Substitutions in a minibinder against a LuxR-type regulator

The target is a LuxR C-terminal-related transcriptional regulator from Betaproteobacteria, possibly just one domain of it.

Target sequence: MATRLATLSDREREVLDRILEGKPTRQIADELRISVKTVEFHRARIREKLAVASLAQLFRLFIPAVSDA

Starting binder: SEEIRQEIREIENDIAELEENLVELRELEEEVKRLIRRVIRAGPSARNRRLLAELRFQLWLIQLTIRRFVKNVPQQKVLLAQKKAELAAAEA

Folding the sequences together gives this model.
């Protein structure tokens, strides 16, 4: 999972950091001075590179496995 | 007017995104709490101490993110209400 994080571009990391701060897409676009459409493109790339469909799935990547037995 | 309607739709989309993330994060928070209880019930060991520390750190991060989202949602709802009132005045 750490290997997948290394595949993010600088811009994708800037978007991810703001997603983790709870900022909506419009605010991210304003802060990075790019369009909402461009932010959505980066969000899709992040999901693809990390193989996650949601923010919760992103957090799950860092949750260690706990054995039932 | 159409510009105000578009702003309303954009704010509604932002709120929906925040609320969807919040629901999923709260579900994950509860799952991690359950995992922590399982590790505690399994008893002390060097492995379980490391596992518990990792789970507690991840729980803290999830809870921090939830607090950020909870803070942002009412701000967006106030903005939405203001824009809806602006639209009603423009169309009166």
């Amino acid at each position: 999972m750490a290997t997948r994080l290394a595949t993010l571009s600088d811009r994708e990391r800037e978007v991810l950091d703001r997603i983790l701060e709870g900022k909506p897409t419009r605010q991210i676009a304003d802060e990075l001075r790019i369009s909402v459409k461009t932010v959505e493109f980066h969000r899709a790339r992040i999901r693809e590179k990390l193989a996650v469909a949601s923010l919760a799935q992103l957090f799950r990547l860092f949750i260690p496995a706990v054995s039932d037995a | 007017s159409e510009e105000i309607r578009q702003e309303i739709r954009e704010i509604e989309n932002d709120i929906a995104e925040l609320e969807e993330n919040l629901v999923e994060l709260r579900e994950l928070e509860e799952e991690v709490k359950r995992l922590i209880r399982r590790v505690i019930r399994a008893g002390p060991s060097a492995r379980n101490r490391r596992l518990l520390a990792e789970l507690r750190f991840q729980l803290w991060l999830i809870q921090l993110t939830i607090r950020r989202f909870v803070k942002n949602v009412p701000q967006q709802k106030v903005l939405l209400a203001q824009k809806k009132a602006e639209l009603a005045a423009a169309e009166a």

Every structure and every verdict on binding here comes from computation, and none from measurement.

Design 1 combines Asp14Thr and Val39Phe in the binder's first helix with Glu54Trp in its second. Asp14 rests on the target's Pro24 and pairs with its Arg26, while Val39 and Glu54 meet target Val66 and Pro64. Computationally, this binder compares unfavorably with the starting one, which remains the working design. Trp54 lies against target Phe62 and hydrogen-bonds to its backbone, but Thr14 and Phe39 find no lasting partner, and binder Leu55 leaves Pro64. The losses probably outweigh the gain, though no single substitution can be blamed.

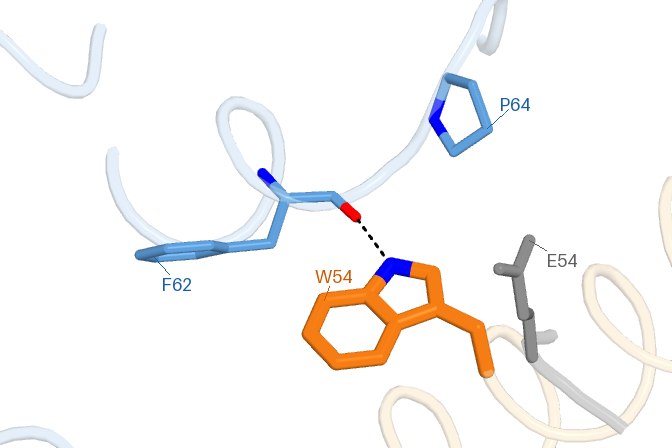
Glu54Trp beside target Phe62 and Pro64, with the old binder laid onto the new pose, the old side chain gray, the new one orange and target residues blue. In every panel, a dashed line is a polar contact in that particular model; the discussion ignores those that don't recur across predictions.

Design 2 carries Leu25Tyr, Gln58Met and Phe69Leu. The old residues touch, respectively, the target's Phe59, its Phe62, and its Gly22 and Leu55. Against the working design, the variant's predicted binding is judged far worse, and it is dropped. The model cannot place the binder reliably, so there are no new contacts to explain why.

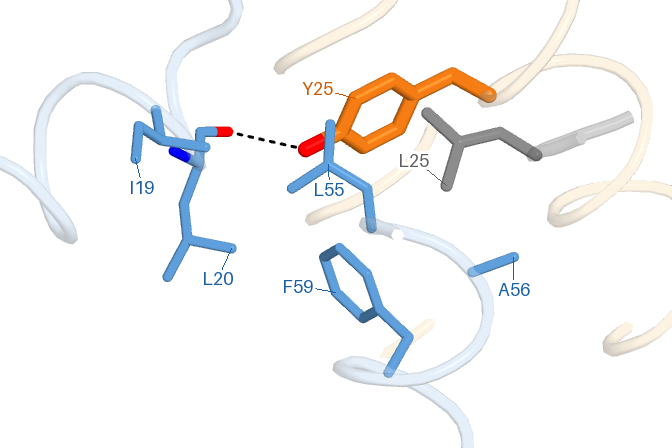
Leu25Tyr with target Ile19, Leu20, Leu55, Ala56 and Phe59.

Design 3 is Arg68Gly, in the second helix. The arginine hydrogen-bonds to the backbone of target Leu20 and leans on target Glu21. After the substitution, the binder shows a predicted gain in affinity and becomes the working design. Gly68 only grazes target Glu21 and Gly22, and binder Asn21 loses target Leu55, so the contacts do not account for the gain. Perhaps a long side chain here keeps the helix from settling against the target.

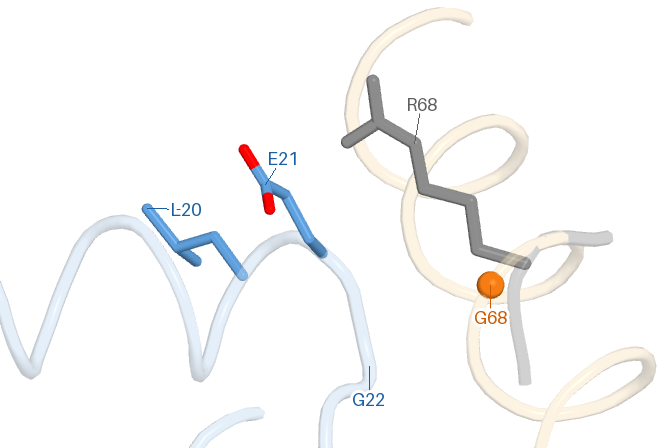
Arg68Gly with target Leu20, Glu21 and Gly22.

Design 4 is Leu55Gly, at the binder leucine that sits against Pro64 in the target's C-terminal loop. Here, predicted binding gets much worse, and the leucine stays. Gly55 makes no lasting contact. Binder Gln58 picks up target Ile63, but binder Leu51 loses Pro64 and Val39 loses target Val66. The leucine likely anchors a wider nonpolar patch, and glycine may also loosen the helix.

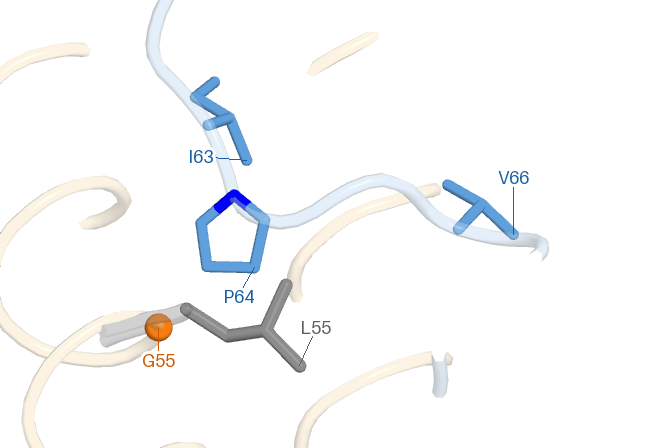
Leu55Gly with target Ile63, Pro64 and Val66.

Design 5 is Leu25Met, where the first helix meets target Phe59. When it is modeled, the complex is about as stable as before, and the working design is unchanged. Met25 reaches target Leu55 and Ala56 as well as Phe59, and binder Ile11 gains target Arg26. A flexible nonpolar chain seems to fill this space as well as leucine, with no evident profit from the extra contacts.

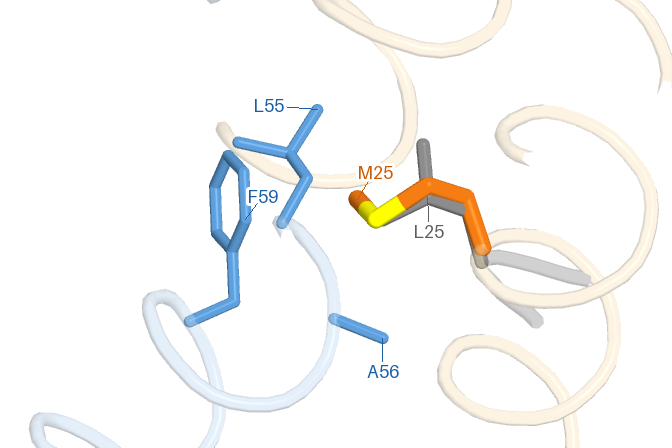
Leu25Met with target Leu55, Ala56 and Phe59.

Design 6 brings together Leu35Tyr, Leu55Trp and Gln76Arg, at residues that contact the target's Val66, Pro64 and Pro24, respectively. Computationally, it binds far less favorably than the working design and is set aside. No trustworthy binding arrangement emerges. Two large rings may crowd the target's C-terminal loop, but the arginine could also be responsible.

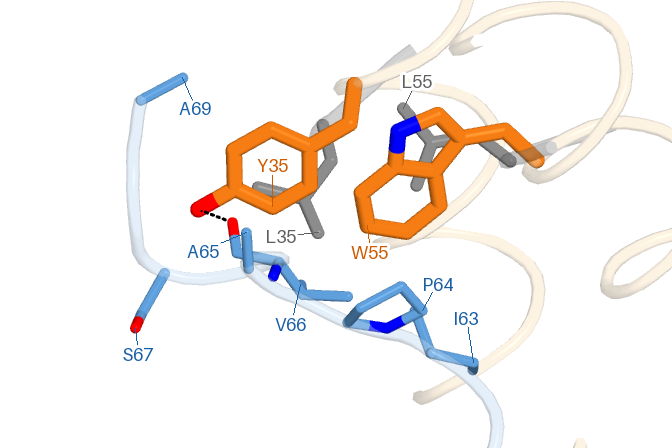
Leu55Trp and Leu35Tyr with target Ile63, Pro64, Ala65, Val66, Ser67 and Ala69.

Design 7 carries Leu28Phe, Glu54Asp and Gly68Asp. Leu28 nestles among target Ala56, Phe59, Arg60 and Ile63, Glu54 meets target Pro64, and Gly68 skims target Glu21 and Gly22. The variant's predicted binding is judged far worse, and none of the three is kept. With the binder's placement uncertain, the cause is open: Phe28 may overfill its site, or Asp68 may repel Glu21.

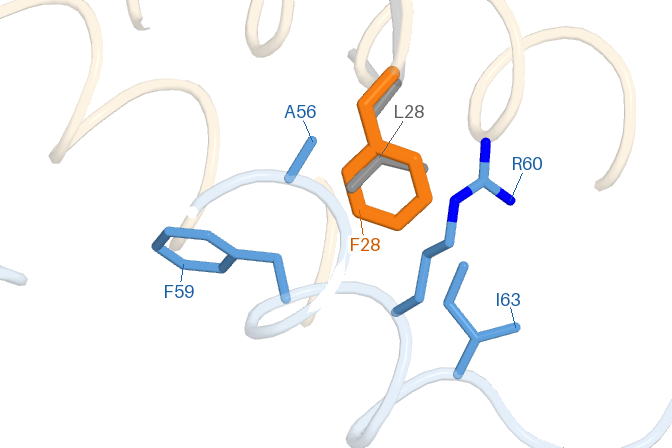
Leu28Phe with target Ala56, Phe59, Arg60 and Ile63.

Design 8 is Glu54Phe alone, replacing the glutamate beside target Pro64. After this change, the binder shows a large predicted loss in affinity, and Glu54 is retained. The ring touches target Phe62 and Pro64, but binder Leu55 loses Pro64 and Val39 loses target Val66. Leu55 also loses that contact alongside Trp54 in design 1, suggesting that an aromatic here displaces more useful packing nearby.

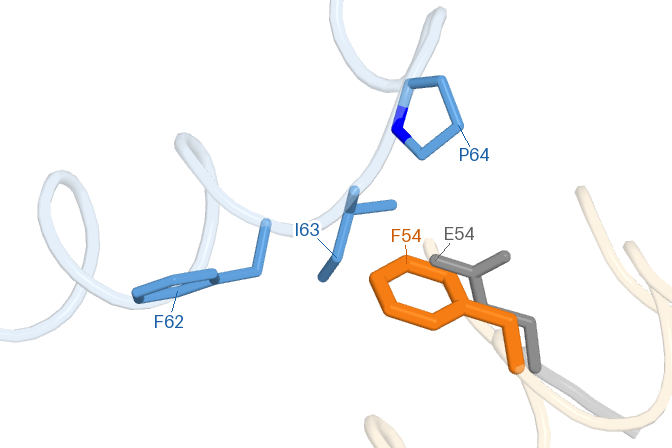
Glu54Phe with target Phe62, Ile63 and Pro64.

Design 9 is Leu51His, at another second-helix leucine lying against target Pro64. In the prediction, binding gets much worse, so Leu51 stays. His51 hydrogen-bonds to the backbone of target Ala65 instead of covering Pro64, and binder Leu35 and Arg38 both lose target Val66. A polar bond appears to be a poor exchange for nonpolar cover of this loop.

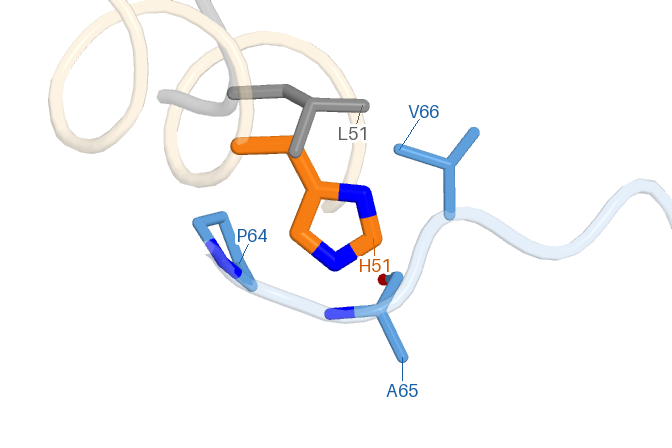
Leu51His with target Pro64, Ala65 and Val66.

Design 10 is Phe69Tyr, at a second-helix ring that rests on target Gly22 and Leu55. When it is modeled, the complex is stabilized, and this becomes the working design. Tyr69 keeps both contacts and adds a hydrogen bond to the backbone of target Ile19, while binder Asn21 regains target Leu55. The likely advantage is that the hydroxyl finds a partner without costing the ring its seat.

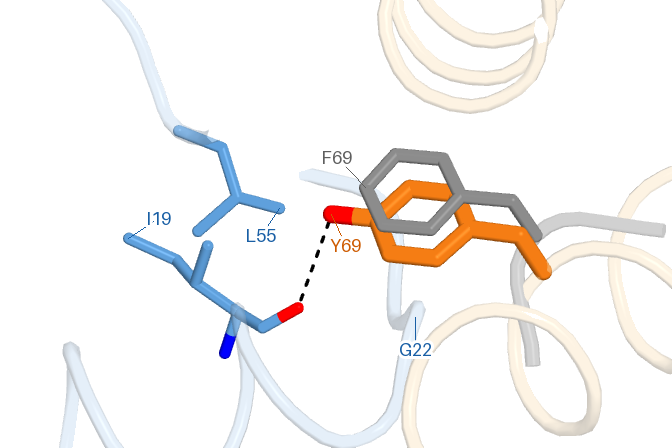
Phe69Tyr with target Ile19, Gly22 and Leu55.

Design 11 combines Ile11Thr, Ile62Met and Gln76Thr. Ile11 brushes target Arg26, Ile62 lies on target Phe59, and Gln76 meets target Pro24. Computationally, this binder compares favorably with the working design and replaces it, carrying all three forward. Met62 keeps Phe59, Thr11 has no lasting contact, and Thr76 only skims Pro24. Binder Glu7 now lies against Arg26, though binder Lys83 also brings a like charge near it. Methionine may fit the ring better, or the threonines may let the helices shift, but the credit cannot be divided.

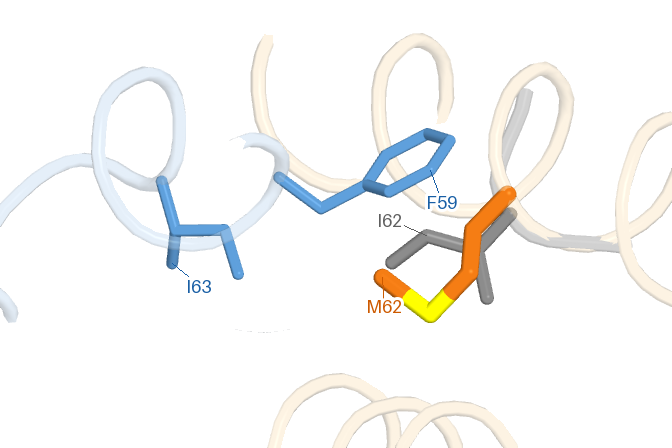
Ile62Met with target Phe59 and Ile63.

Design 12 is Leu35Val, shortening a first-helix side chain that meets target Val66. The variant's predicted binding is judged about equivalent, and the working design keeps leucine. Val35 still reaches Val66, so a smaller nonpolar group is apparently enough.

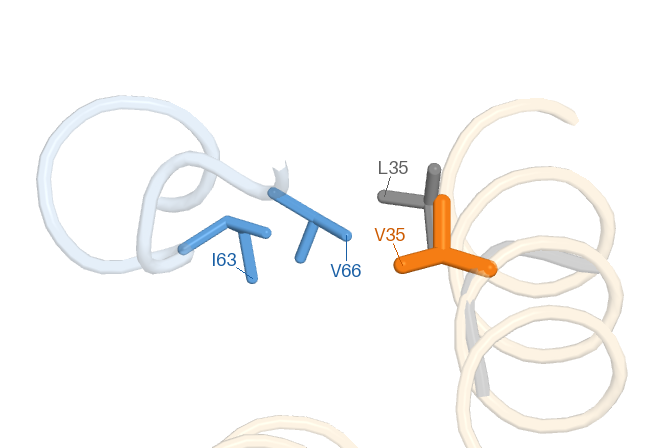
Leu35Val with target Ile63 and Val66.

Design 13 carries Glu17Tyr, Glu31Leu and Arg47Tyr. The glutamates form salt bridges with target Arg43 and Arg60, respectively, while Arg47 has no regular partner. After these substitutions, predicted affinity is roughly level with the working design, which stands. Tyr17 lies along Arg43, Leu31 grazes Arg60, and Tyr47 brushes target Ala65. Binder Asp14 gains a hydrogen bond to target Thr25, and Glu7 slips off target Arg26. Either the two salt bridges contribute little or the new contacts offset their loss.

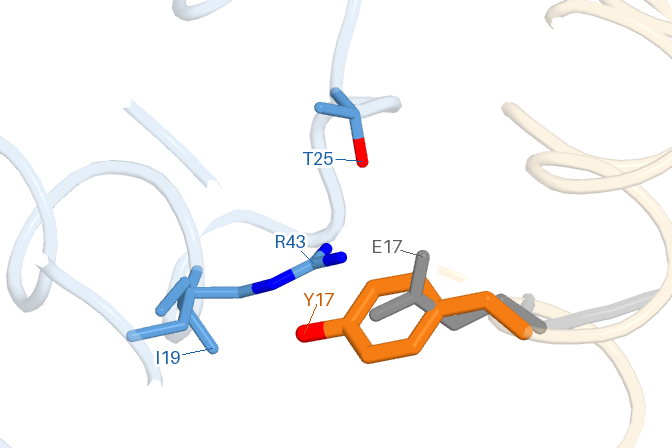
Glu17Tyr with target Ile19, Thr25 and Arg43.

Design 14 is Thr65Ser, in the second helix. The threonine hydrogen-bonds to the backbone of target Leu20 and fits against both that residue and target Phe59. Predicted binding stays about where it was, and threonine is kept. Ser65 preserves the hydrogen bond and the Phe59 contact, giving up only the packing against Leu20. The methyl group therefore seems dispensable.

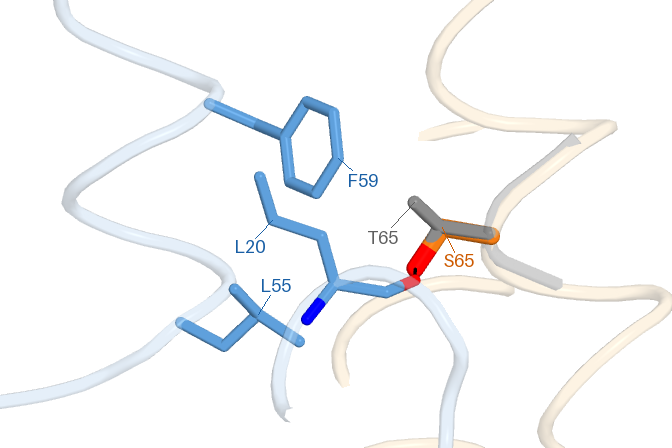
Thr65Ser with target Leu20, Leu55 and Phe59.

Design 15 is Thr65Met, replacing the same threonine between target Leu20 and Phe59. When it is modeled, the complex is strongly destabilized, and the substitution is discarded. Met65 touches both residues but forms no hydrogen bond. Binder Met62 moves from Phe59 to target Ile63, and Tyr69 loses target Leu55. Taken with the serine result, this suggests the site wants a small hydroxyl-bearing side chain that leaves its neighbors room.

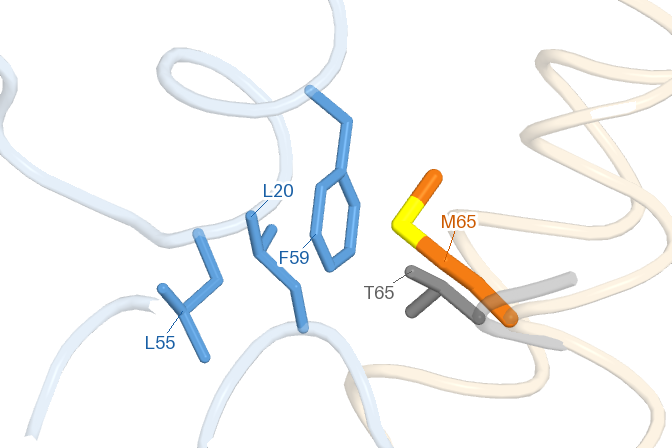
Thr65Met with target Leu20, Leu55 and Phe59.

Design 16 is Leu35Lys, again at the leucine beside target Val66. Computationally, it binds comparably to the working design, which is retained. Lys35 keeps the Val66 contact, while binder Glu7 loses its packing against target Arg26. Lysine's carbon chain can probably stand in for leucine with its charge left in solvent.

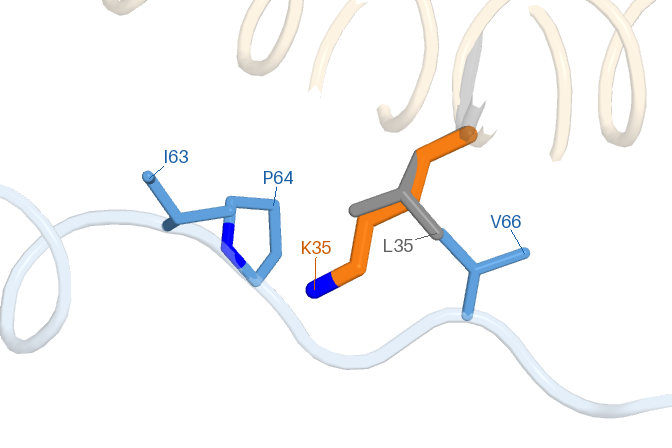
Leu35Lys with target Ile63, Pro64 and Val66.

Design 17 combines Met62Ile, Gly68Arg and Thr76Asp, the first two restoring starting residues. Met62 rests on target Phe59, Gly68 skims target Glu21 and Gly22, and Thr76 grazes target Pro24. The variant's predicted binding is judged far worse, and it is dropped. Ile62 keeps Phe59, and Arg68 recovers Glu21 and its hydrogen bond to the backbone of target Leu20. Asp76 and binder Asp14 both form salt bridges with target Arg26, but Asp14 loses its bonds to the backbone of target Thr25 and Arg26, and binder Glu7 loses its packing there. Design 3 makes Arg68 a suspect, though it is not isolated here.

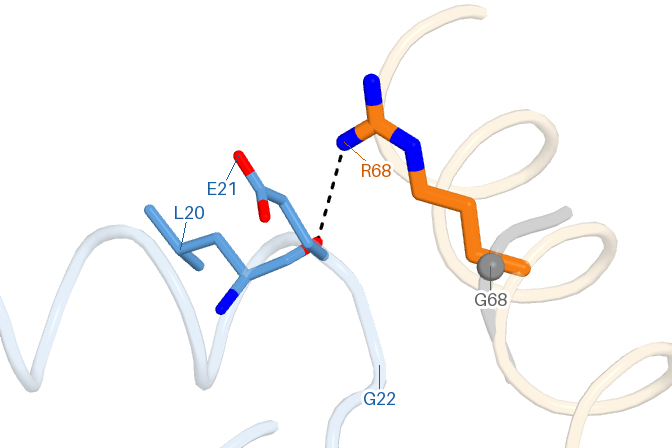
Gly68Arg with target Leu20, Glu21 and Gly22.

Design 18 carries Glu17Pro, Leu18Arg and Leu51Glu. Glu17 pairs with target Arg43, Leu18 lies on target Pro24, and Leu51 covers target Pro64 and Val66. After these substitutions, the binder shows a large predicted loss in affinity, and the working design stands. Pro17 has no lasting contact, and Glu51 merely brushes target Ala65. Arg18 keeps Pro24 and bonds to the backbone of target Gly22, while binder Asn72 switches its bond from Gly22 to target Glu21 and Asp14 loses its bond to the backbone of target Arg26. Proline may distort the first helix, and a polar residue at 51 echoes design 9, but their shares are unknown.

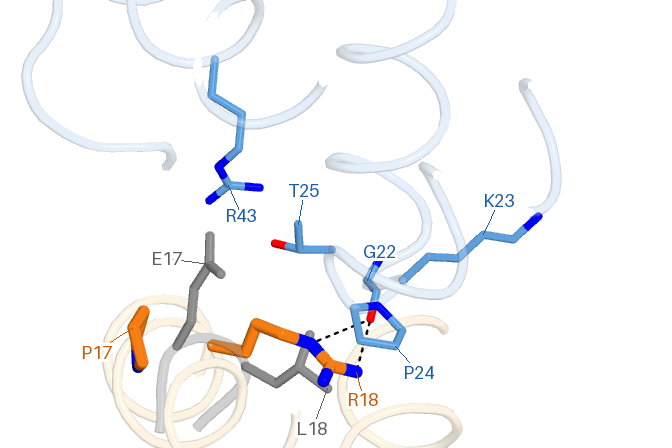
Leu18Arg and Glu17Pro with target Gly22, Lys23, Pro24, Thr25 and Arg43.

The best overall is design 11, which carries Ile11Thr, Ile62Met, Arg68Gly, Phe69Tyr and Gln76Thr. Its interface is modeled with confidence, and it is predicted to bind far better than the starting binder.

Final binder: SEEIRQEIRETENDIAELEENLVELRELEEEVKRLIRRVIRAGPSARNRRLLAELRFQLWLMQLTIRGYVKNVPQTKVLLAQKKAELAAAEA

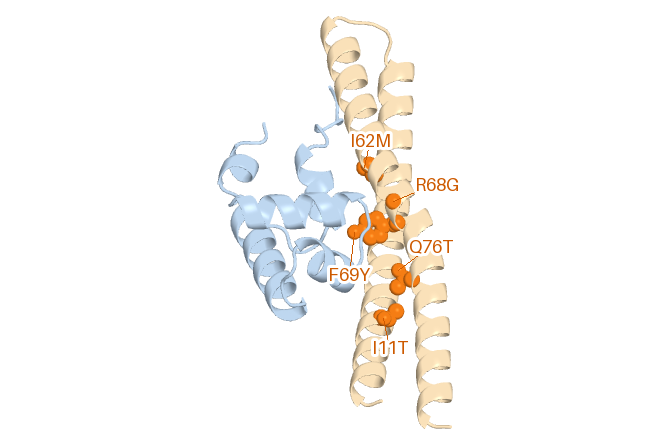
The whole final complex, with the target pale blue, the binder pale orange and the side chains that differ from the start as orange spheres.

The predictions favor a binder that covers the target's nonpolar face with aliphatic side chains. Binder positions 25, 28, 32 and 62 supply these around target Leu55, Ala56, Phe59 and Ile63, with leucine or methionine serving at 25. Binder Leu51 and Leu55 appear especially important against target Pro64, whereas position 35 accepts leucine, valine or lysine beside target Val66.

Along target Ile19 to Gly22, the predictions favor a close fit with backbone hydrogen bonds: threonine or serine at binder position 65, tyrosine at 69, and glycine over arginine at 68. Binder Glu7, Glu10 and Asp14 engage target Arg26 in the final model, though none is tested alone, and the salt bridges from binder positions 17 and 31 appear replaceable.

The predictions disfavor an aromatic at binder position 54, a polar residue at 51, removal of the side chain at 55, and a long nonpolar chain at 65. On this target, a new contact seems worth having only when the packing around it survives.